# An antibody at the helices and loops of a YozE SAM-like domain

A glutamate sits in a short loop between helices, its charged side chain next door to a greasy leucine. This pair marks the site on our target, a YozE SAM-like domain-containing protein from an Anaerolineales bacterium. The binder is an antibody Fv, numbered sequentially along each chain. Every structure and binding effect described here comes from computation, not measurement.

Target sequence: MELTFKAWLLKQMERQDAIGKLAQIMTKLEPAYVPRRNNDEHKKWADIITRHGELVHVLAFNQAWREYQTAKEATSAAAPA

Starting design: VH: QVQLVQSGAEVKKPGSSVKVSCKASGGTVRNFFISWVRQAPGQGLEWMGWIFPLYGFLNYAQKFQGRVIITADESSNTAYMELNSLKSEDTAVYYCAKINTGSLYPFGGDYHQYIDIWGQGTMVTVSS VL: DIVLTQTPLSLPVSLGDQASISCRSSQSLVTLTGNTYLHWYLQKPGQSPKLLIYKVSNRYSGVPDRFSGSGSGTDFTLKISRVEAEDLGVYFCSQFRSVSDETFGAGTKLELK

Folding the sequences together gives this model.
């Protein structure tokens, strides 16, 4: 199972930093706004955050995306490149 | 402490373009959200867009989408706004302004979203 | 787009009067985190706007305590308890609820009778 940004971010809800705050606002989004598919994930989530978030969340998204990519690669290392 | 100094007044013909510069001092432009706002003579304020150069984030007001280009040059510590296909209605004072986002550290501090520092303004006159 | 409606557009006063300016939003300005990014600026003739009040009721550094802001949701008010000559000019409310949409009210000119 490939790790999605949504799945990764939801695990960050207890963090006491900007990424934790970003995770918390994700739970407040109406389900219709959440992407159903993983294609073009970065653009889709960037659009959601700029529409529904604040500037602090826009800044946090860049850091969250980098951490997610690292975590995603570690999950994919069960099938090493 | 942070100051924004803009380029001088310009007179342009309809159909041409203008590029206004906004040089920052007392801080590094790559770390700022820089907003552009204009004011036609005797009129109110109209937001045009913002840039956050560190990550290359851009947002344009829908009214200006397709006509405005906002950029930044870290080496000169300067932001730019270019407005194309000028019309007489574009005659205005153009301001660059810094957005305060508050502190990201420690997380849980106050988050802000307001303009705190304005450039002096650049008058752009569009006439035949 | 979020529309801000200021009333009145012109507010003639005598020095020492109390002044009150209204700003109404077409939509709630409360964010998902409970913040309200409604701000007030003063623009004096020939000058750039200057921040007075941020996030509804917070005075910016150096702003006298005769300025106060209040309100919630869609209805907001700026009050000046005792108008001084240096307070004359045009007052704008602004909103920055969505990071992709910042708008301003049309302005209220505070001027001598």
């Amino acid at each position: 199972m490939e790790l999605t940004f949504k799945a990764w971010l939801l695990k960050q809800m207890e963090r006491q930093d900007a990424i934790g705050k970003l995770a918390q606002i994700m739970t407040k989004l109406e389900p219709a706004y959440v992407p159903r598919r993983n294609n073009d994930e970065h653009k889709k989530w960037a659009d959601i955050i700029t529409r529904h978030g604040e500037l602090v969340h826009v800044l946090a998204f860049n850091q969250a995306w980098r951490e997610y990519q690292t975590a995603k690669e570690a999950t994919s290392a069960a099938a090493p490149a | 402490q942070v100051q924004l100094v803009q380029s001088g007044a310009e007179v342009k013909k309809p159909g041409s373009s203008v590029k206004v510069s906004c040089k920052a001092s007392g801080g590094t432009v790559r770390n700022f959200f820089i907003s552009w706002v204009r004011q036609a003579p005797g009129q109110g304020l109209e937001w045009m867009g913002w840039i956050f150069p560190l990550y290359g984030f851009l947002n344009y007001a829908q009214k200006f989408q397709g006509r405005v280009i906002i950029t930044a040059d870290e080496s000169s510590n300067t932001a730019y706004m270019e407005l194309n296909s000028l019309k007489s209605e574009d005659t205005a004072v153009y301001y660059c302004a810094k957005i305060n986002t508050g502190s990201l550290y420690p997380f849980g501090g106050d988050y802000h979203q307001y303009i705190d520092i304005w450039g002096q303004g650049t008058m752009v006159t569009v006439s035949s | 787009d979020i529309v801000l409606t200021q009333t009145p557009l012109s507010l003639p006063v005598s020095l020492g009067d109390q002044a009150s300016i209204s700003c109404r939003s077409s939509q709630s300005l409360v964010t998902l985190t409970g913040n309200t990014y409604l701000h007030w600026y003063l623009q004096k003739p020939g000058q750039s706007p200057k921040l007075l009040i941020y996030k509804v009721s917070n005075r910016y550094s150096g702003v006298p305590d005769r300025f106060s802001g209040s309100g919630s949701g869609t209805d907001f008010t700026l009050k000046i308890s005792r108008v001084e000559a240096e307070d004359l000019g045009v007052y704008f409310c602004s909103q920055f609820r969505s990071v992709s949409d910042e708008t301003f009210g049309a302005g209220t000119k505070l001027e001598l009778k």

At the start, the target's glutamate, Glu54, takes hydrogen bonds from light-chain Thr31, Thr33, Asn35 and Tyr37. Its neighbor Leu55 lies among heavy-chain Phe33, Trp50 and Ile99 and light-chain Phe96. Each trial is made from, and compared with, the best design so far.

## Around the target's Glu54 and Leu55

Trial 1 combines heavy-chain L104I with light-chain N35H and S100N, and predicted binding is unchanged. Ile104 adds target Leu59 to its Val56 contact, His35 preserves the hydrogen bond to target Glu54, and Asn100 rests more fully against target Thr50. None is kept.

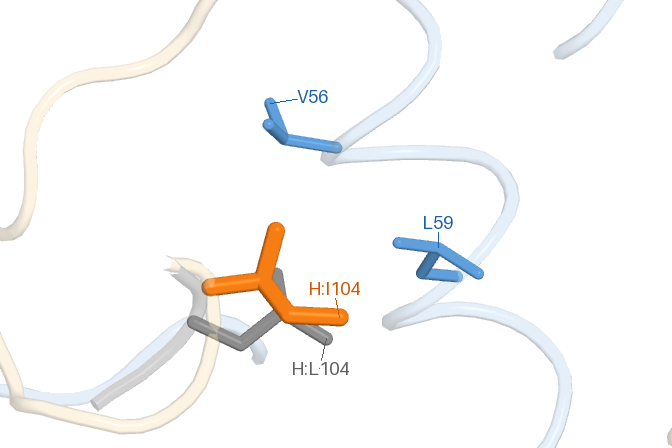
Heavy-chain L104I beside target Val56 and Leu59, with the old side chain gray, the new one orange and target residues blue. The close-ups each come from a single predicted structure, whose polar contacts are dashed; the text goes by what most predictions agree on, which may be fewer bonds.

Trial 2, heavy-chain G102P and Q113E, is predicted to be neutral and is set aside. Position 102 makes no steady contact either way. Glu113 brings a like charge near target Glu54 but retains the hydrogen bond to the target's Leu55 backbone, which may explain the tolerance.

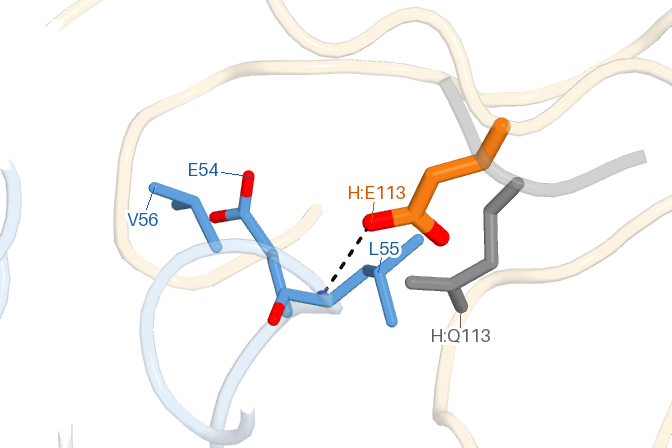
Heavy-chain Q113E with target Glu54, Leu55 and Val56.

In trial 3, heavy-chain F107P with light-chain T33S and V99A gives a predicted gain. Pro107 gives up contact with target Asp17, while Ser33 still bonds to target Glu54. Light-chain Ala99 forms new backbone-to-backbone hydrogen bonds with target Thr50 and Gly53, and neighboring Ser100 also pairs with Thr50. A smaller side chain plausibly lets the backbones approach, though its contribution is not isolated. All three mutations carry forward.

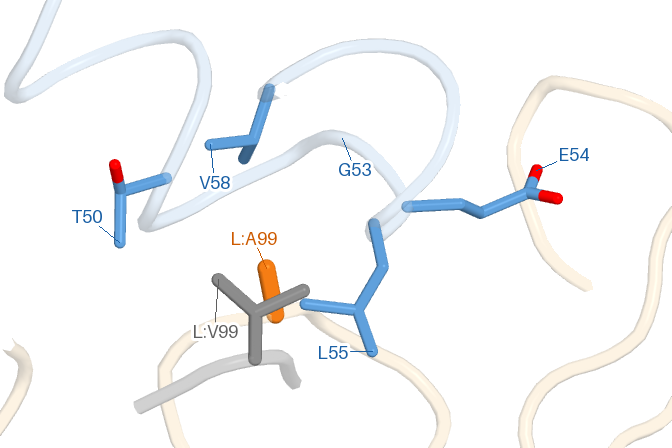
Light-chain V99A with target Thr50, Gly53, Glu54, Leu55 and Val58.

Trial 4 brings heavy-chain Q113W and light-chain S98K, and predicted affinity decreases sharply. Trp113 touches target Leu55 and Leu59 but loses the bond to the Leu55 backbone, and Lys98 loses serine's bond to the target's Arg51 backbone. The binder shifts, suggesting that these larger side chains fit poorly.

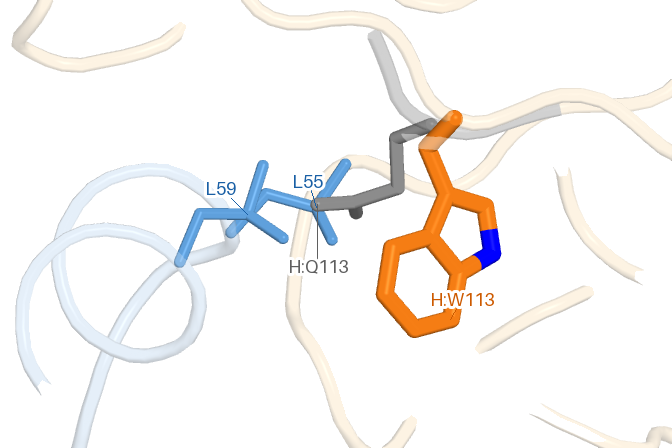
Heavy-chain Q113W near target Leu55 and Leu59, with the old binder overlaid on the new pose.

## The target's Lys28 and Lys21

Light-chain L32A and S100D, in trial 5, are predicted to be deleterious. Leu32 lay against target Ile25 and Lys28 and made a backbone hydrogen bond to Lys28; alanine keeps only the Lys28 contact. Asp100 still pairs with the target's Thr50 backbone, but its packing moves to Arg51.

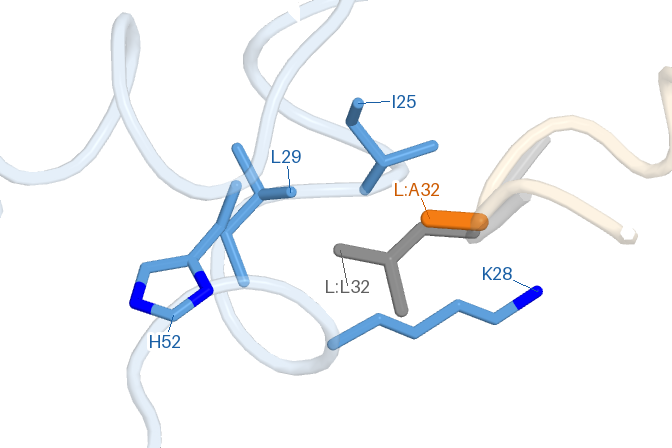
Light-chain L32A with target Ile25, Lys28, Leu29 and His52.

Trial 6 pairs heavy-chain Y55L with light-chain L32T, for a large predicted loss. The heavy-chain leucine reaches target Asn62 but misses Leu59, which tyrosine covered. Thr32 only grazes target Ile25 and Lys28, so nonpolar contact thins on both sides of the site.

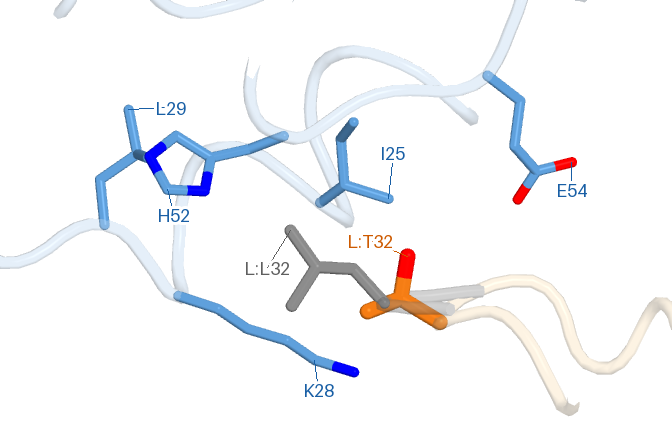
Light-chain L32T with target Ile25, Lys28, Leu29, His52 and Glu54.

With light-chain L32D and S100F in trial 7, predicted binding is greatly reduced. Asp32 forms a salt bridge with target Lys28 but gives up the backbone bond and the Ile25 contact. Phe100 loses the pairing with target Thr50. An exposed salt bridge competes with water and apparently cannot repay these losses.

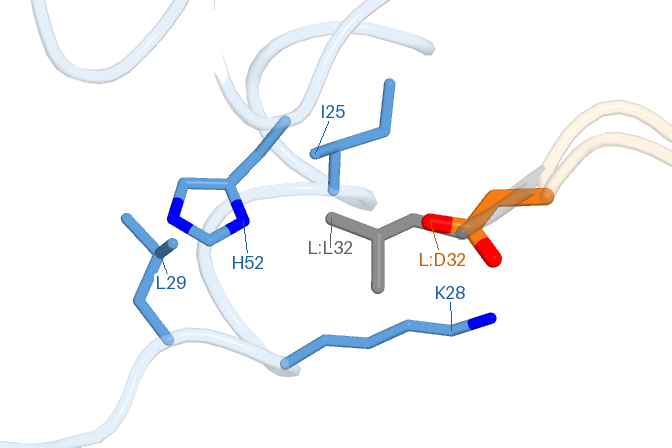
Light-chain L32D with target Ile25, Lys28, Leu29 and His52.

Trial 8, heavy-chain P106S and G108D, is superior by the score. Both positions go from no steady contact to merely brushing target Lys21, while heavy-chain Tyr105 gains packing and a hydrogen bond with target Gln16. The benefit may be indirect, through the loop's shape. Both mutations stay.

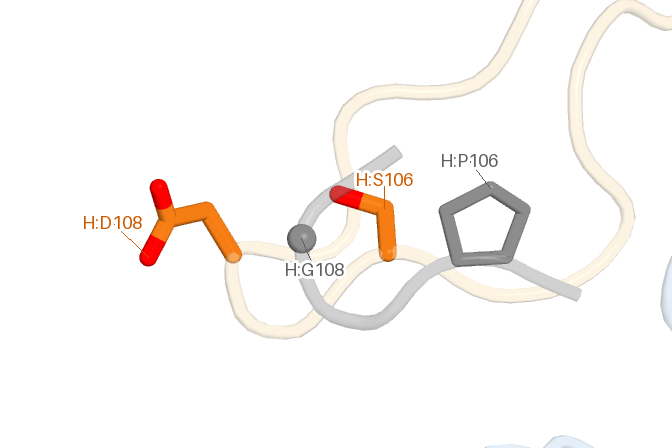
Heavy-chain P106S and G108D, with the old binder overlaid on the new pose and no target residue near enough to draw.

## The central loop and the helix beyond it

Trial 9 introduces light-chain S33D, F96L and S98R, and is far inferior by the score. Asp33 bonds to target His57, but replaces a hydrogen bond to Glu54 with a likely repulsion. Leu96 still touches target Leu55, while Arg98 trades the bond to the target's Arg51 backbone for contact with His52.

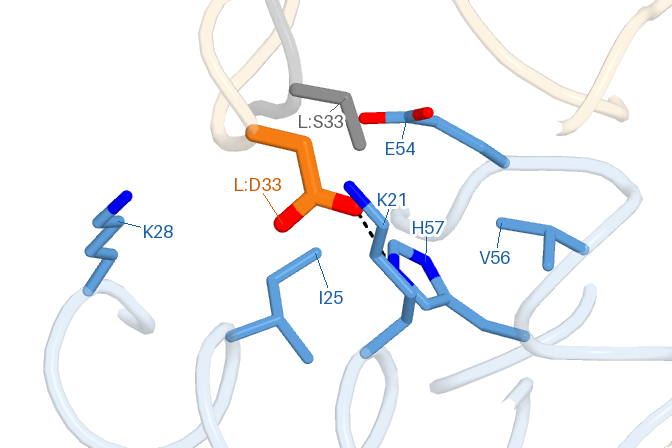
Light-chain S33D with target Lys21, Ile25, Lys28, Glu54, Val56 and His57.

For heavy-chain Q113R and light-chain S100L, trial 10, predicted affinity decreases. Arginine might seem a natural partner for target Glu54, yet it hardly reaches it and loses the bond to the Leu55 backbone. Leu100 touches target Thr50 without the backbone pairing.

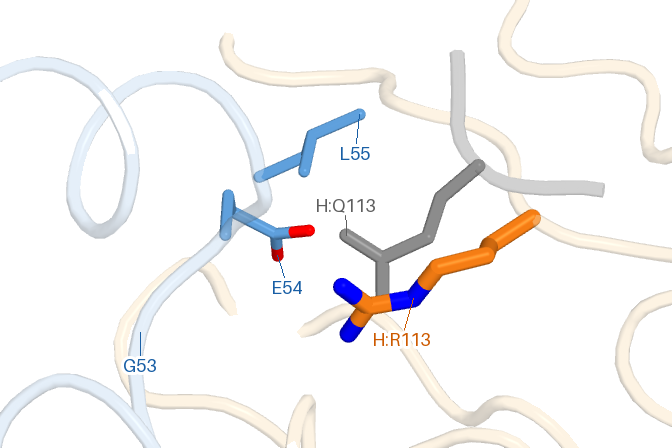
Heavy-chain Q113R with target Gly53, Glu54 and Leu55.

Trial 11, heavy-chain F33L with light-chain A99D, is predicted to be strongly deleterious. Leu33 retains target Leu55 but loses Leu59. Asp99 contacts target Arg51 and abandons the backbone bonds to Thr50 and Gly53, perhaps because a charge is hard to bury there.

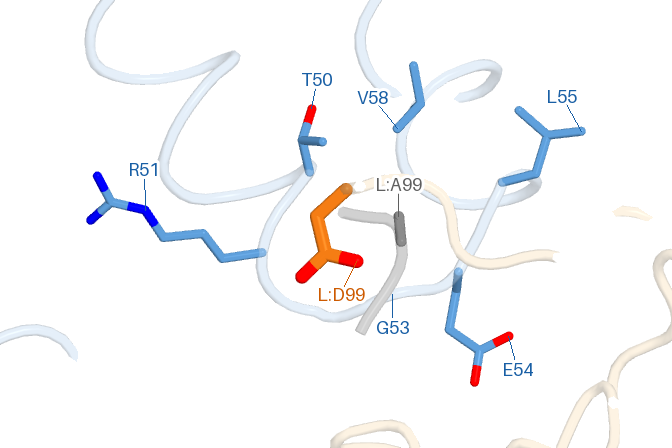
Light-chain A99D with target Thr50, Arg51, Gly53, Glu54, Leu55 and Val58.

In trial 12, heavy-chain F57I and light-chain D101Q, predicted binding is improved. Ile57 touches only target Val58, where phenylalanine also reached Leu59 and Asn62, and light-chain position 101 has no steady contact before or after. Light-chain Ser98 gains a bond to the target's Thr50 backbone, but the mutated residues' own contacts do not explain the result. Both are retained.

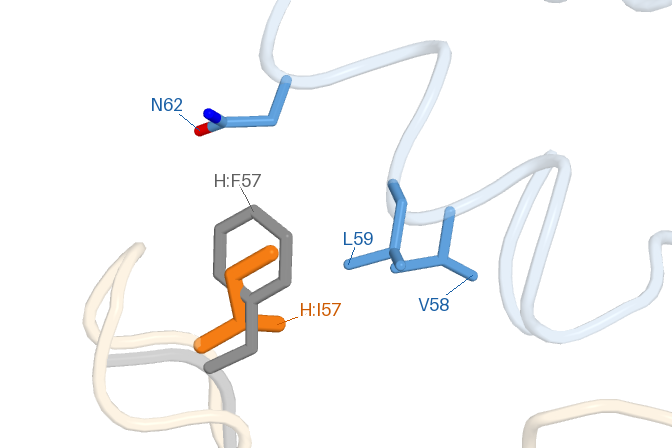
Heavy-chain F57I with target Val58, Leu59 and Asn62.

## The edges of the site and the target's Thr50

Trial 13, heavy-chain S106I and D108S, leaves predicted binding unchanged and is not kept. Old and new residues alike just skim target Lys21, which suggests that neither the serine nor the aspartate's charge is specifically needed.

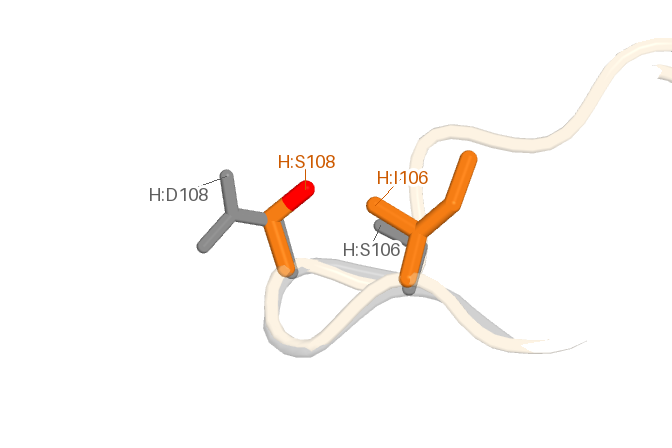
Heavy-chain S106I and D108S, with no target residue near enough to draw.

Trial 14 joins heavy-chain Y55F to light-chain T31A and L32G, and the predicted loss is large. Phe55 exchanges target Leu59 for Phe61. Ala31 has no hydroxyl to offer target Glu54, and Gly32 lets go of target Ile25 and Lys28. Any of these could contribute.

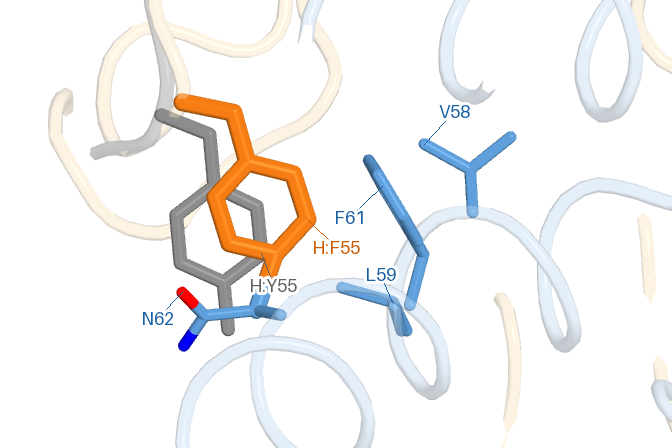
Heavy-chain Y55F with target Val58, Leu59, Phe61 and Asn62, the old binder overlaid on the new pose.

Heavy-chain Y105N and light-chain A99L make up trial 15, where predicted affinity decreases steeply. Asn105 loses tyrosine's contacts with target Gln16, Asp17 and Lys21. Light-chain Leu99 still touches the central loop but, like the earlier valine and aspartate, lacks alanine's backbone bonds. Bulk probably holds the backbones apart.

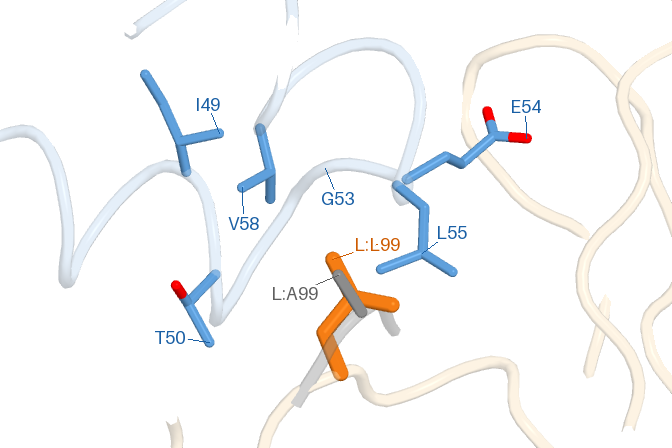
Light-chain A99L with target Ile49, Thr50, Gly53, Glu54, Leu55 and Val58.

Trial 16 combines heavy-chain Y55N with light-chain L32D and S100W, and is inferior by the score. Asn55 bonds to the target's Val58 backbone but loses Leu59. Asp32 makes only glancing contacts, with no salt bridge this time. Trp100 keeps the pairing with target Thr50, so bulk at this position does not always break it.

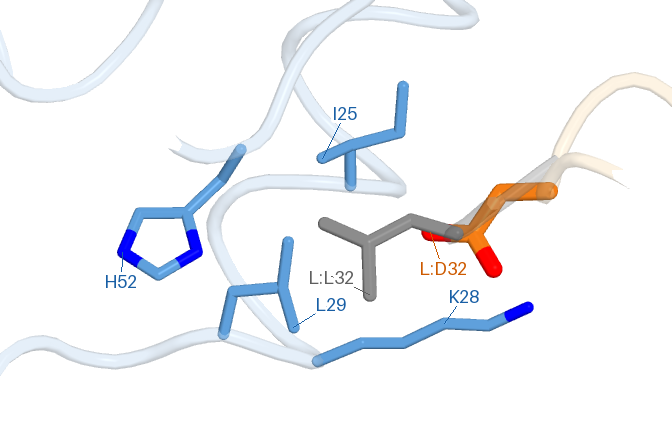
Light-chain L32D with target Ile25, Lys28, Leu29 and His52.

Trial 17, heavy-chain F52K and Y105S, yields a predicted loss. Lys52 still lies against target Leu59, though it brings a charge to a nonpolar patch. Ser105 makes no steady contact where tyrosine spanned target Gln16, Asp17 and Lys21.

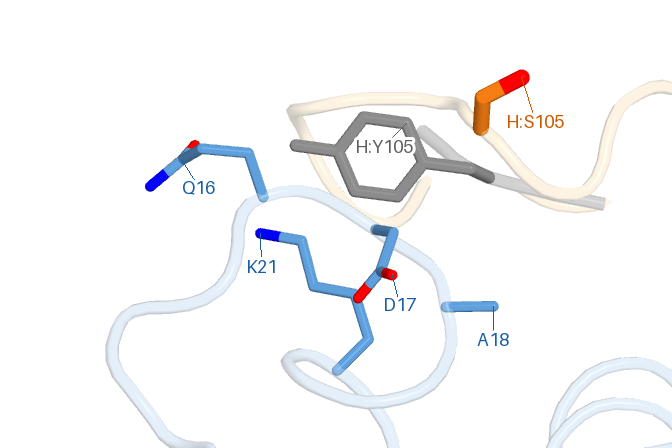
Heavy-chain Y105S with target Gln16, Asp17, Ala18 and Lys21.

## What this target wants

The best design overall comes from trial 12, with a confidently modelled interface and a large predicted gain over the start. It carries heavy-chain F57I, P106S, F107P and G108D, and light-chain T33S, V99A and D101Q.

Final design: VH: QVQLVQSGAEVKKPGSSVKVSCKASGGTVRNFFISWVRQAPGQGLEWMGWIFPLYGILNYAQKFQGRVIITADESSNTAYMELNSLKSEDTAVYYCAKINTGSLYSPDGDYHQYIDIWGQGTMVTVSS VL: DIVLTQTPLSLPVSLGDQASISCRSSQSLVTLSGNTYLHWYLQKPGQSPKLLIYKVSNRYSGVPDRFSGSGSGTDFTLKISRVEAEDLGVYFCSQFRSASQETFGAGTKLELK

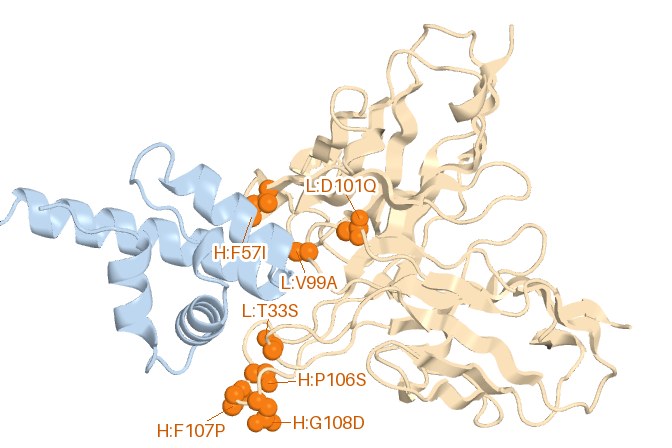
The final complex, with the target pale blue, the binder pale orange and side chains that differ from the start as orange spheres.

Because mutations came in groups, single-position preferences are inferences. The predictions favor neutral hydrogen-bond donors around target Glu54, at light-chain positions 31, 33, 35 and 37. For target Leu55 and Leu59, they favor an aromatic lining of heavy-chain Phe33, Trp50, Phe52 and Tyr55 and light-chain Phe96.

They also favor access to the target's backbone. Small light-chain Ser98, Ala99 and Ser100 bond along target Thr50 to Gly53, and heavy-chain Gln113 reaches the Leu55 backbone. At the edges, large side chains fare best: light-chain Leu32 against target Ile25 and Lys28, and heavy-chain Tyr105 against target Gln16, Asp17 and Lys21.

The changes to avoid, by these predictions, are shrinking those edge residues, enlarging light-chain positions 98 and 99 or heavy-chain position 113, placing an acid at light-chain position 33, and trading packing or backbone hydrogen bonds for a nearby opposite charge.